Scientist: The target is a DUF4352 domain-containing protein from Weizmannia sp. CD-2023. The site is mostly loops, with some strand residues and a short helix.

The target sequence is MTNDTGNVNNVNDPLTIKQGAKLGNNYGVRLNSVHKDGNELVLTVTLENKEPKKLVISPDLFQLKNNDEEQLDFIRADFNKDLAPGKKMEGTLTYKLTGKAPYRFIATSVHSTADKAEWEIDEKDL

The starting 64-residue minibinder is SLLEALFDFSSRTGRKKLTSEEREEVQEMMIELRALYVEIEEEGDPEIRREFERLFRELRERFQ

Folding the sequences together gives this model.
């Protein structure tokens, strides 16, 4: 049984921290860790570009929701905005900590809104 | 144009959080914008790239 959920948009079977997804075979996302920093949540992710052209990364590809399905406010990202062909990069996404766990981190393909991956972040992961 | 569509969308939605449908609309527009940016960079005009990067940054801050 494969456990690569990047090809399935299933909100009832989310990934856990340290698991990765492939979005459309050409874009990899792995949620490496999550930690609290005051009133902020800091997510460390690895992105991989499997295409022969550079990939432009921007915050609209990601969202974080709390237990009430409310989107947390995005604060900053520290990614290199362009990801060269065949390369990986590690970076952080920071959101304002509002509401209660579990949180759901969602990454969307750069090519199709139908290609999404979701991770669940429990209180114990903070 | 795509830029006009993004600006109009931003004006209609104001500063409130986007619904799931509105977020998907933004993501569709950003797919096109990313493709355009790659083409502009391949042409190699650094002045055009700087203007596009500034605009792209402003749009990202708007559509968090």

Colleague: Every structure and effect on binding here is a computed prediction, presumably a reasonable guess, and none is measured.

Scientist: Each round starts from the best design so far, the parent sequence. What does K17V do, in a binder loop?

Colleague: It is predicted to be neutral, so Lys17 stays. The swap removes a positive charge, but neither version is placed reliably enough to read contacts.

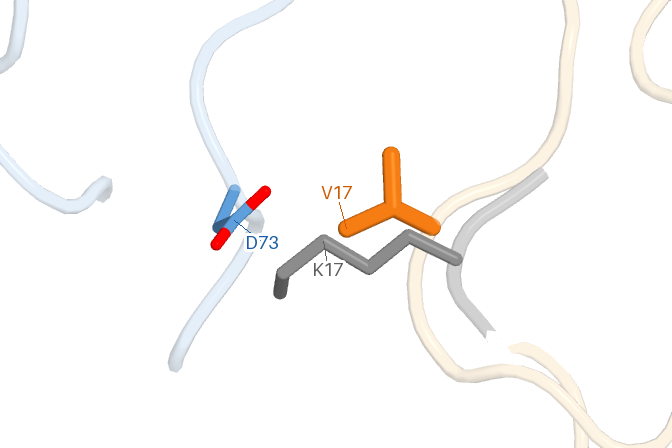
K17V near target Asp73, with the old binder laid onto the new pose, the old side chain gray, the new one orange and target residues blue. These views use one predicted model apiece and draw its polar contacts as dashes; the discussion ignores those that don't recur across predictions.

Scientist: And M30V, in helix 2?

Colleague: It ranks worse and is dropped. Valine generally suits helices less well than methionine, though the uncertain docking leaves the cause open.

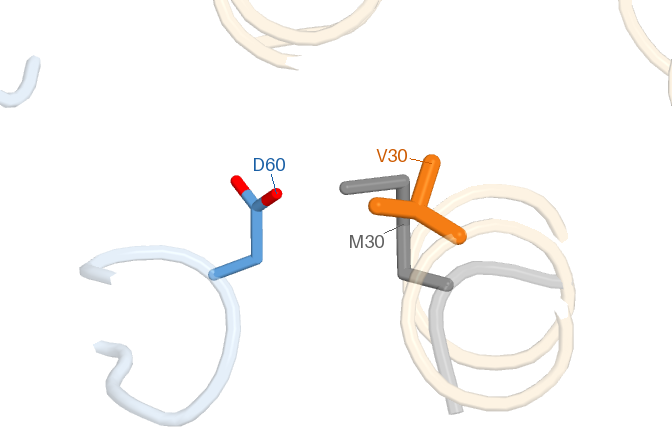
M30V near target Asp60, with the old binder laid onto the new pose.

Scientist: What about I31Y next door?

Colleague: Predicted binding is weaker, so Ile31 stays. Tyrosine is bulkier and more polar, but there is no dependable pose to explain the result.

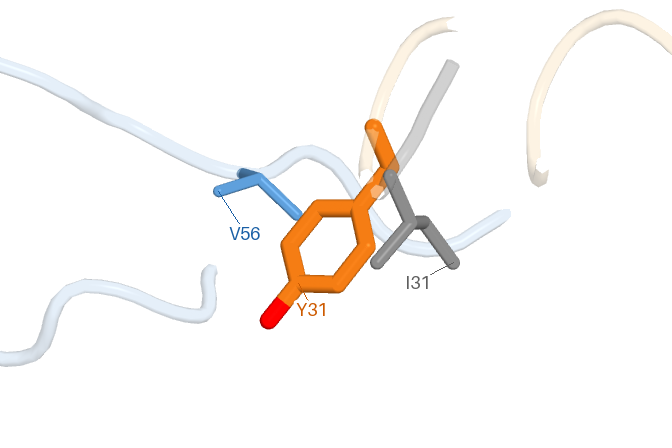
I31Y near target Val56, with the old binder laid onto the new pose.

Scientist: How does R60M fare, in helix 3?

Colleague: It is expected to enhance affinity and enters the parent sequence. A credible pose emerges, with binder Met60 against target Pro59. An uncharged, hydrophobic chain plausibly suits that ring better than arginine does.

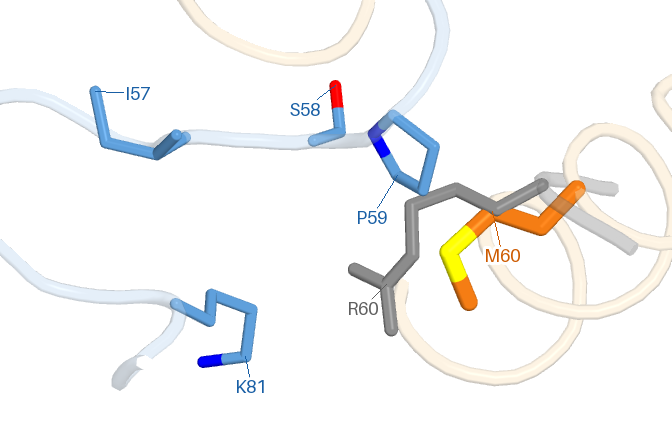
R60M with target Ile57, Ser58, Pro59 and Lys81.

Scientist: And F63M, in the binder's tail?

Colleague: Predicted affinity is about the same, and the swap is not kept. Methionine rests against target Asp60 as phenylalanine does. Hydrogen bonds from binder Arg34 to the target's Val110 backbone and from binder Tyr37 to target Lys81 disappear at no evident cost.

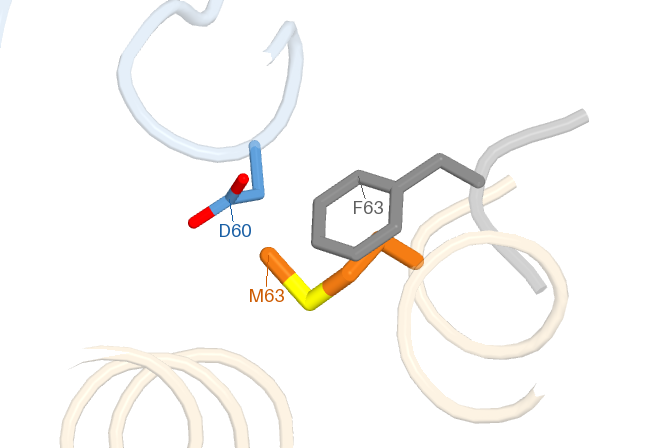
F63M with target Asp60.

Scientist: What about F63R instead?

Colleague: It ranks far better and becomes the parent sequence. Arg63 gives up the contact with target Asp60 and finds no lasting partner. The pose shifts, bringing binder Leu3 onto target Val56 and Lys81, and binder Phe7 onto target Ser58. Meanwhile binder Met60 leaves target Pro59, and binder Tyr37 loses its bond to Lys81. The gain may therefore be indirect, through better engagement of helix 1.

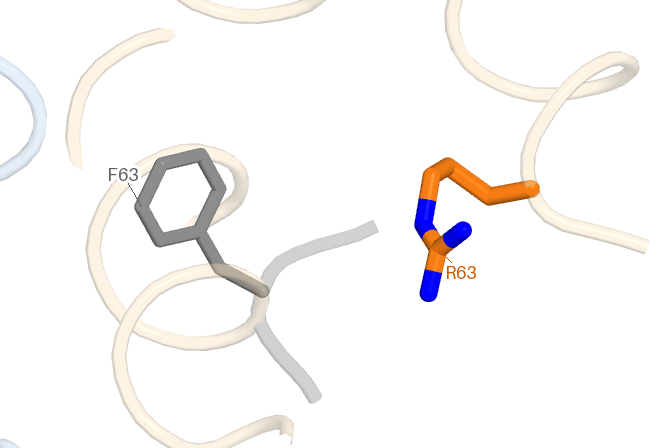
F63R, with the old binder laid onto the new pose and no target residue near enough to draw.

Scientist: What comes of R23I+M29R+R63F, in helix 2 and the tail?

Colleague: Predicted affinity is higher, and all three carry forward. Binder Ile23 keeps arginine's contact with target Gln63 but loses its hydrogen bond to Gln71. Binder positions 29 and 63 have no stable partner before or after. Elsewhere, binder Leu3, Glu4 and Ser10 gain contacts with target Asp82, Lys81 and Asp60, respectively. Hydrogen bonds from binder Lys16 and Lys17 to target Gln71 go, as does the one from binder Arg34 to target Val110. No single swap can take the credit.

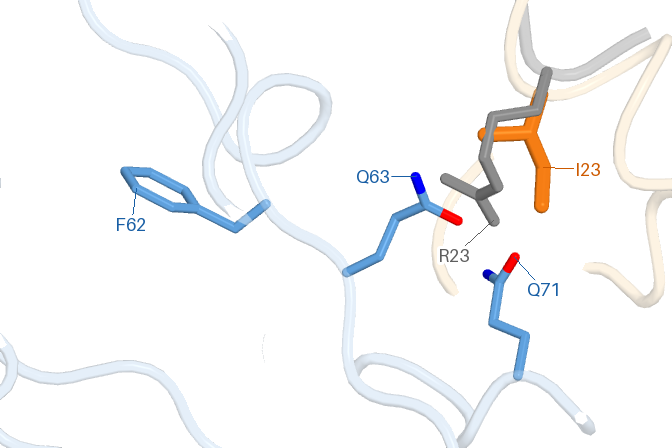
R23I with target Phe62, Gln63 and Gln71.

Scientist: And R34M, in helix 2?

Colleague: Predicted binding is far weaker, so Arg34 stays. The arginine lies against target Val56 and Leu61, hydrogen-bonds to Ser58 and forms a salt bridge with Asp60. Methionine keeps that packing and extends it to Ile57 and Ser58, but loses the polar links, and helix 1 contacts rearrange. Extra packing apparently cannot replace a charged, hydrogen-bonding tip here.

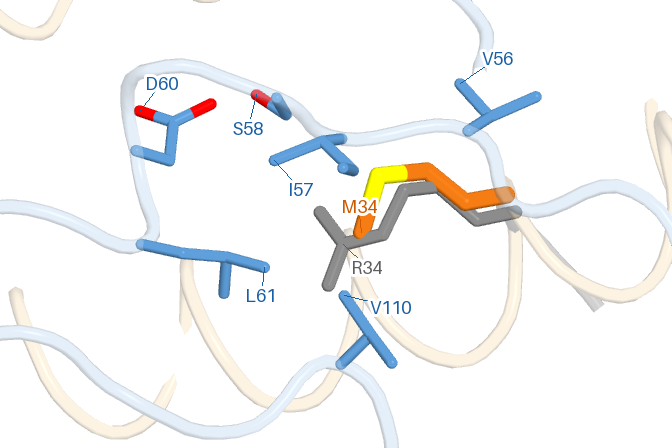
R34M with target Val56, Ser58, Asp60 and Leu61.

Scientist: What about F7L+R15E+R34P, across helices 1 and 2?

Colleague: The set ranks far worse and is discarded. Binder Phe7 covers target Ser58, Pro59, Phe79 and Lys81, whereas leucine only grazes Val56 and Lys81. Binder Arg15 lies on target Phe74 and hydrogen-bonds to the Ile75 backbone, while glutamate hardly reaches either. Binder Pro34 retains only target Val56 and may distort its helix. Any of these could contribute.

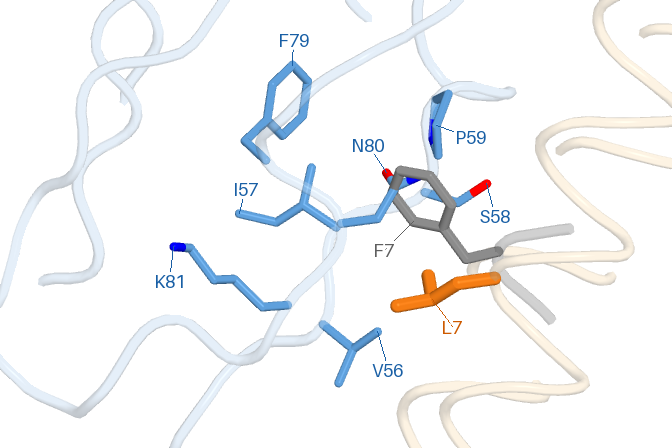
F7L with target Val56, Ser58, Pro59, Phe79 and Lys81.

Scientist: Does the reversal I23R matter?

Colleague: It is predicted to be neutral, and Ile23 remains. Both residues meet target Gln63, and arginine's restored hydrogen bond to Gln71 brings no clear benefit. This suggests the earlier triple swap owes its gain to M29R, R63F or both, although neither site contacts the target steadily.

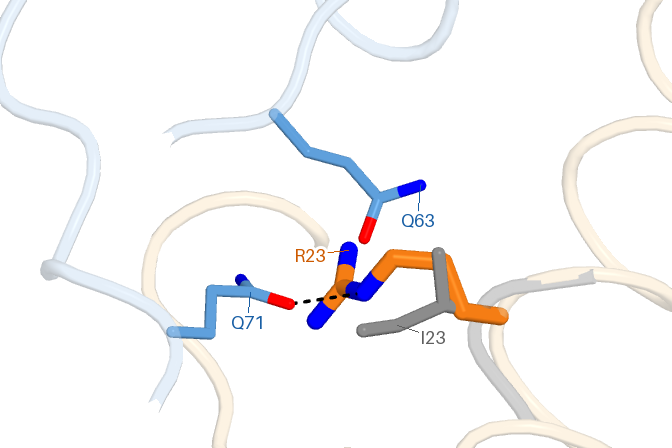
I23R with target Gln63 and Gln71.

Scientist: How does the round with L3A+E4A+E28P go?

Colleague: It is expected to reduce affinity greatly and is rejected. In helix 1, Ala3 loses leucine's contact with target Val56 and only brushes Lys81 and Asp82, while binder Ala4 still meets Lys81. In helix 2, Pro28 still touches target Thr113, but binder Glu24 loses its hydrogen bond there. Binder Ser11 and Gly14 also let go of target Phe74. Lost packing and a helix strained by proline are both plausible causes.

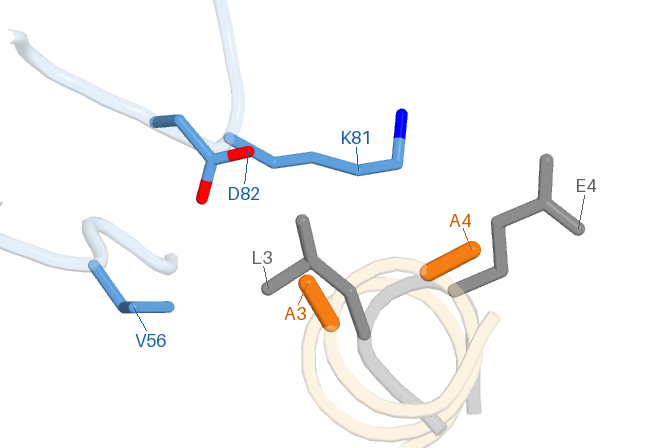
L3A+E4A with target Val56, Lys81 and Asp82.

Scientist: And E28Q alone?

Colleague: It ranks about the same, so the parent sequence stands. Glutamine only skims target Thr113, where glutamate sits against it, suggesting that neither the charge nor that contact is essential.

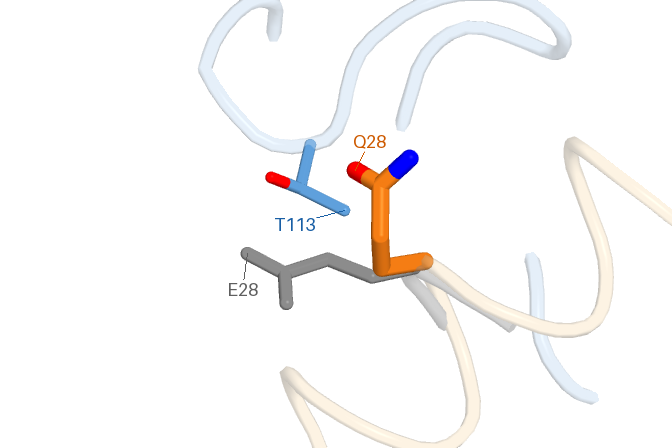
E28Q with target Thr113.

Scientist: What does S11V do in helix 1?

Colleague: Predicted binding is essentially unchanged, and Ser11 stays. Either small side chain fits against target Phe74, so added hydrophobicity seems to offer little. Binder Ser10 loses its packing against target Asp60, while binder Glu41 moves clear of the like-charged target Asp82.

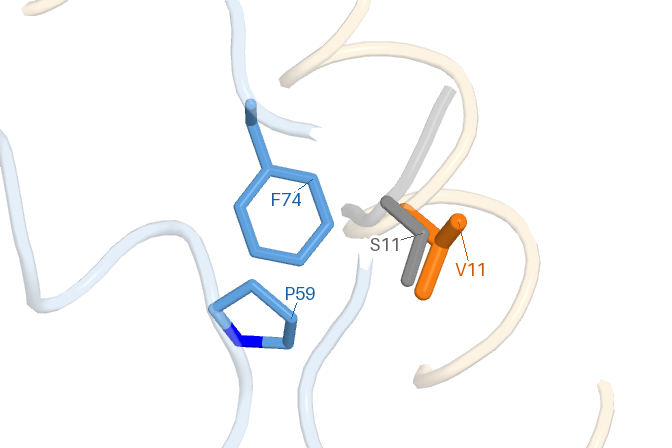
S11V with target Pro59 and Phe74.

Scientist: And Q27Y+E28L+M30K, all in helix 2?

Colleague: That is predicted to be strongly deleterious and is dropped. In the parent sequence, Gln27 hydrogen-bonds to target Thr108, Lys116 and the Asp60 backbone, while binder Glu28 and Met30 lie against target Thr113 and Asp60. The variant can no longer be placed reliably. A bulky tyrosine may disrupt glutamine's network, but that swap is not tested alone.

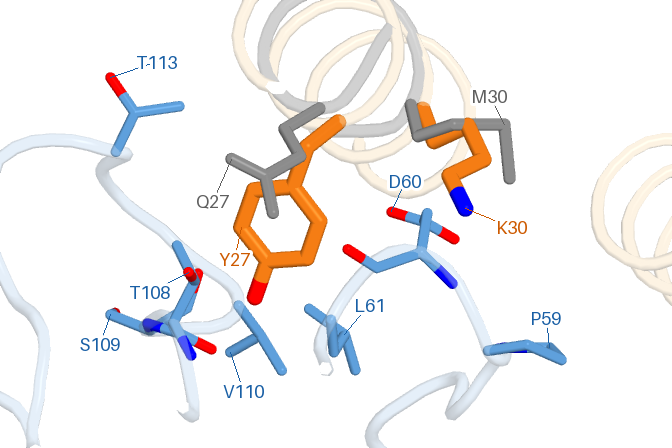
Q27Y+M30K laid onto the earlier design's pose, with target Asp60, Thr108 and Thr113.

Scientist: What about reversing a charge with E41R, later in that helix?

Colleague: Predicted affinity holds level, and Glu41 is retained. Glutamate forms a salt bridge with target Lys54 but also sits near the negative Asp82. Arginine keeps neither interaction, so the lost attraction and repulsion may cancel. Binder Leu3 and Glu4 also lose touch with target Asp82 and Lys81, respectively.

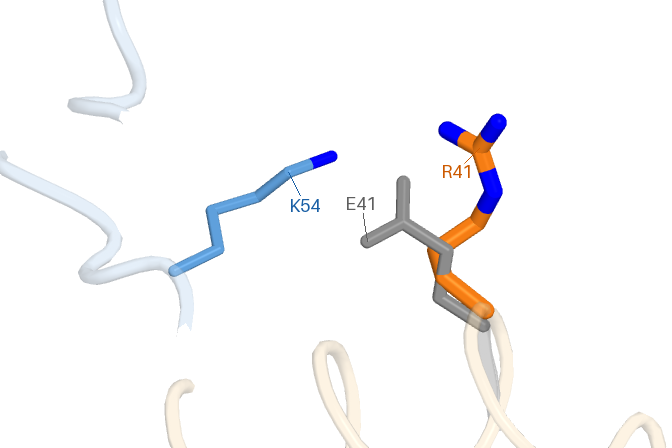
E41R with target Lys54.

Scientist: And E4V, in helix 1?

Colleague: It is predicted to be neutral and is not adopted. Valine leans on target Lys81 just as glutamate does, so this contact seems not to need a negative charge.

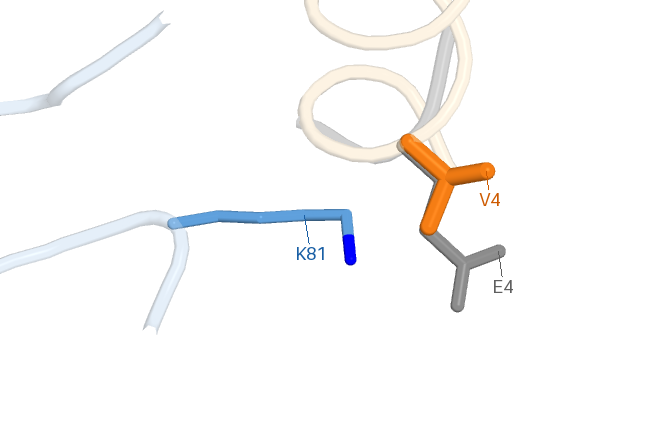
E4V with target Lys81.

Scientist: How about E28N?

Colleague: It ranks alongside the parent sequence, so Glu28 stays. The shorter asparagine trades packing against target Thr113 for a hydrogen bond to it. Binder Leu3 loses target Asp82, and binder Gln27 loses its bond to target Lys116, with little net effect.

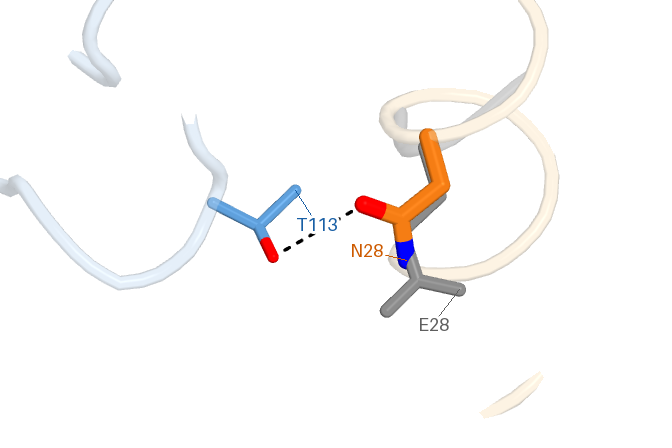
E28N with target Thr113.

Scientist: Which design is best overall?

Colleague: The one from the seventh round, which ranks far better than the start and has a confidently predicted interface. It carries R23I+M29R+R60M, with Phe63 restored.

Its sequence is SLLEALFDFSSRTGRKKLTSEEIEEVQERMIELRALYVEIEEEGDPEIRREFERLFRELMERFQ

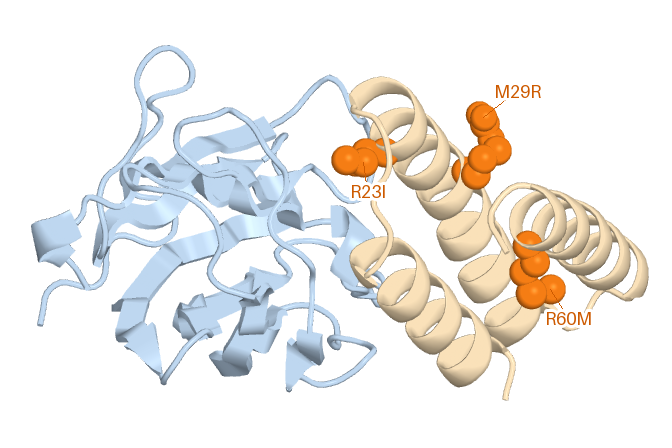
The final complex, with the target pale blue, the binder pale orange and side chains that differ from the start as orange spheres.

Scientist: So what does this target want from a binder?

Colleague: The predictions favor two helices that combine packing with polar links around target Asp60. The clearest case is binder Arg34, whose long chain lies on target Val56 and Leu61 while its positive tip reaches Ser58 and Asp60. They also favor an aromatic Phe7, a hydrophobic Leu3, a long hydrogen-bond donor at Arg15 and an amide at Gln27, though that evidence comes from combined swaps. Binder Met30 lies against target Asp60, and binder Ile31 against the target loop from Val110 to Ser112. Valine and tyrosine, respectively, rank worse at those positions in the starting design.

Binder positions 4, 11, 23, 28 and 41 tolerate the single swaps tried, while 60 and 63 can influence the pose despite lying outside the final interface. The predictions argue against trading Arg34's polar links for packing alone and, more tentatively, against shrinking the helix 1 anchors or putting proline in helix 2.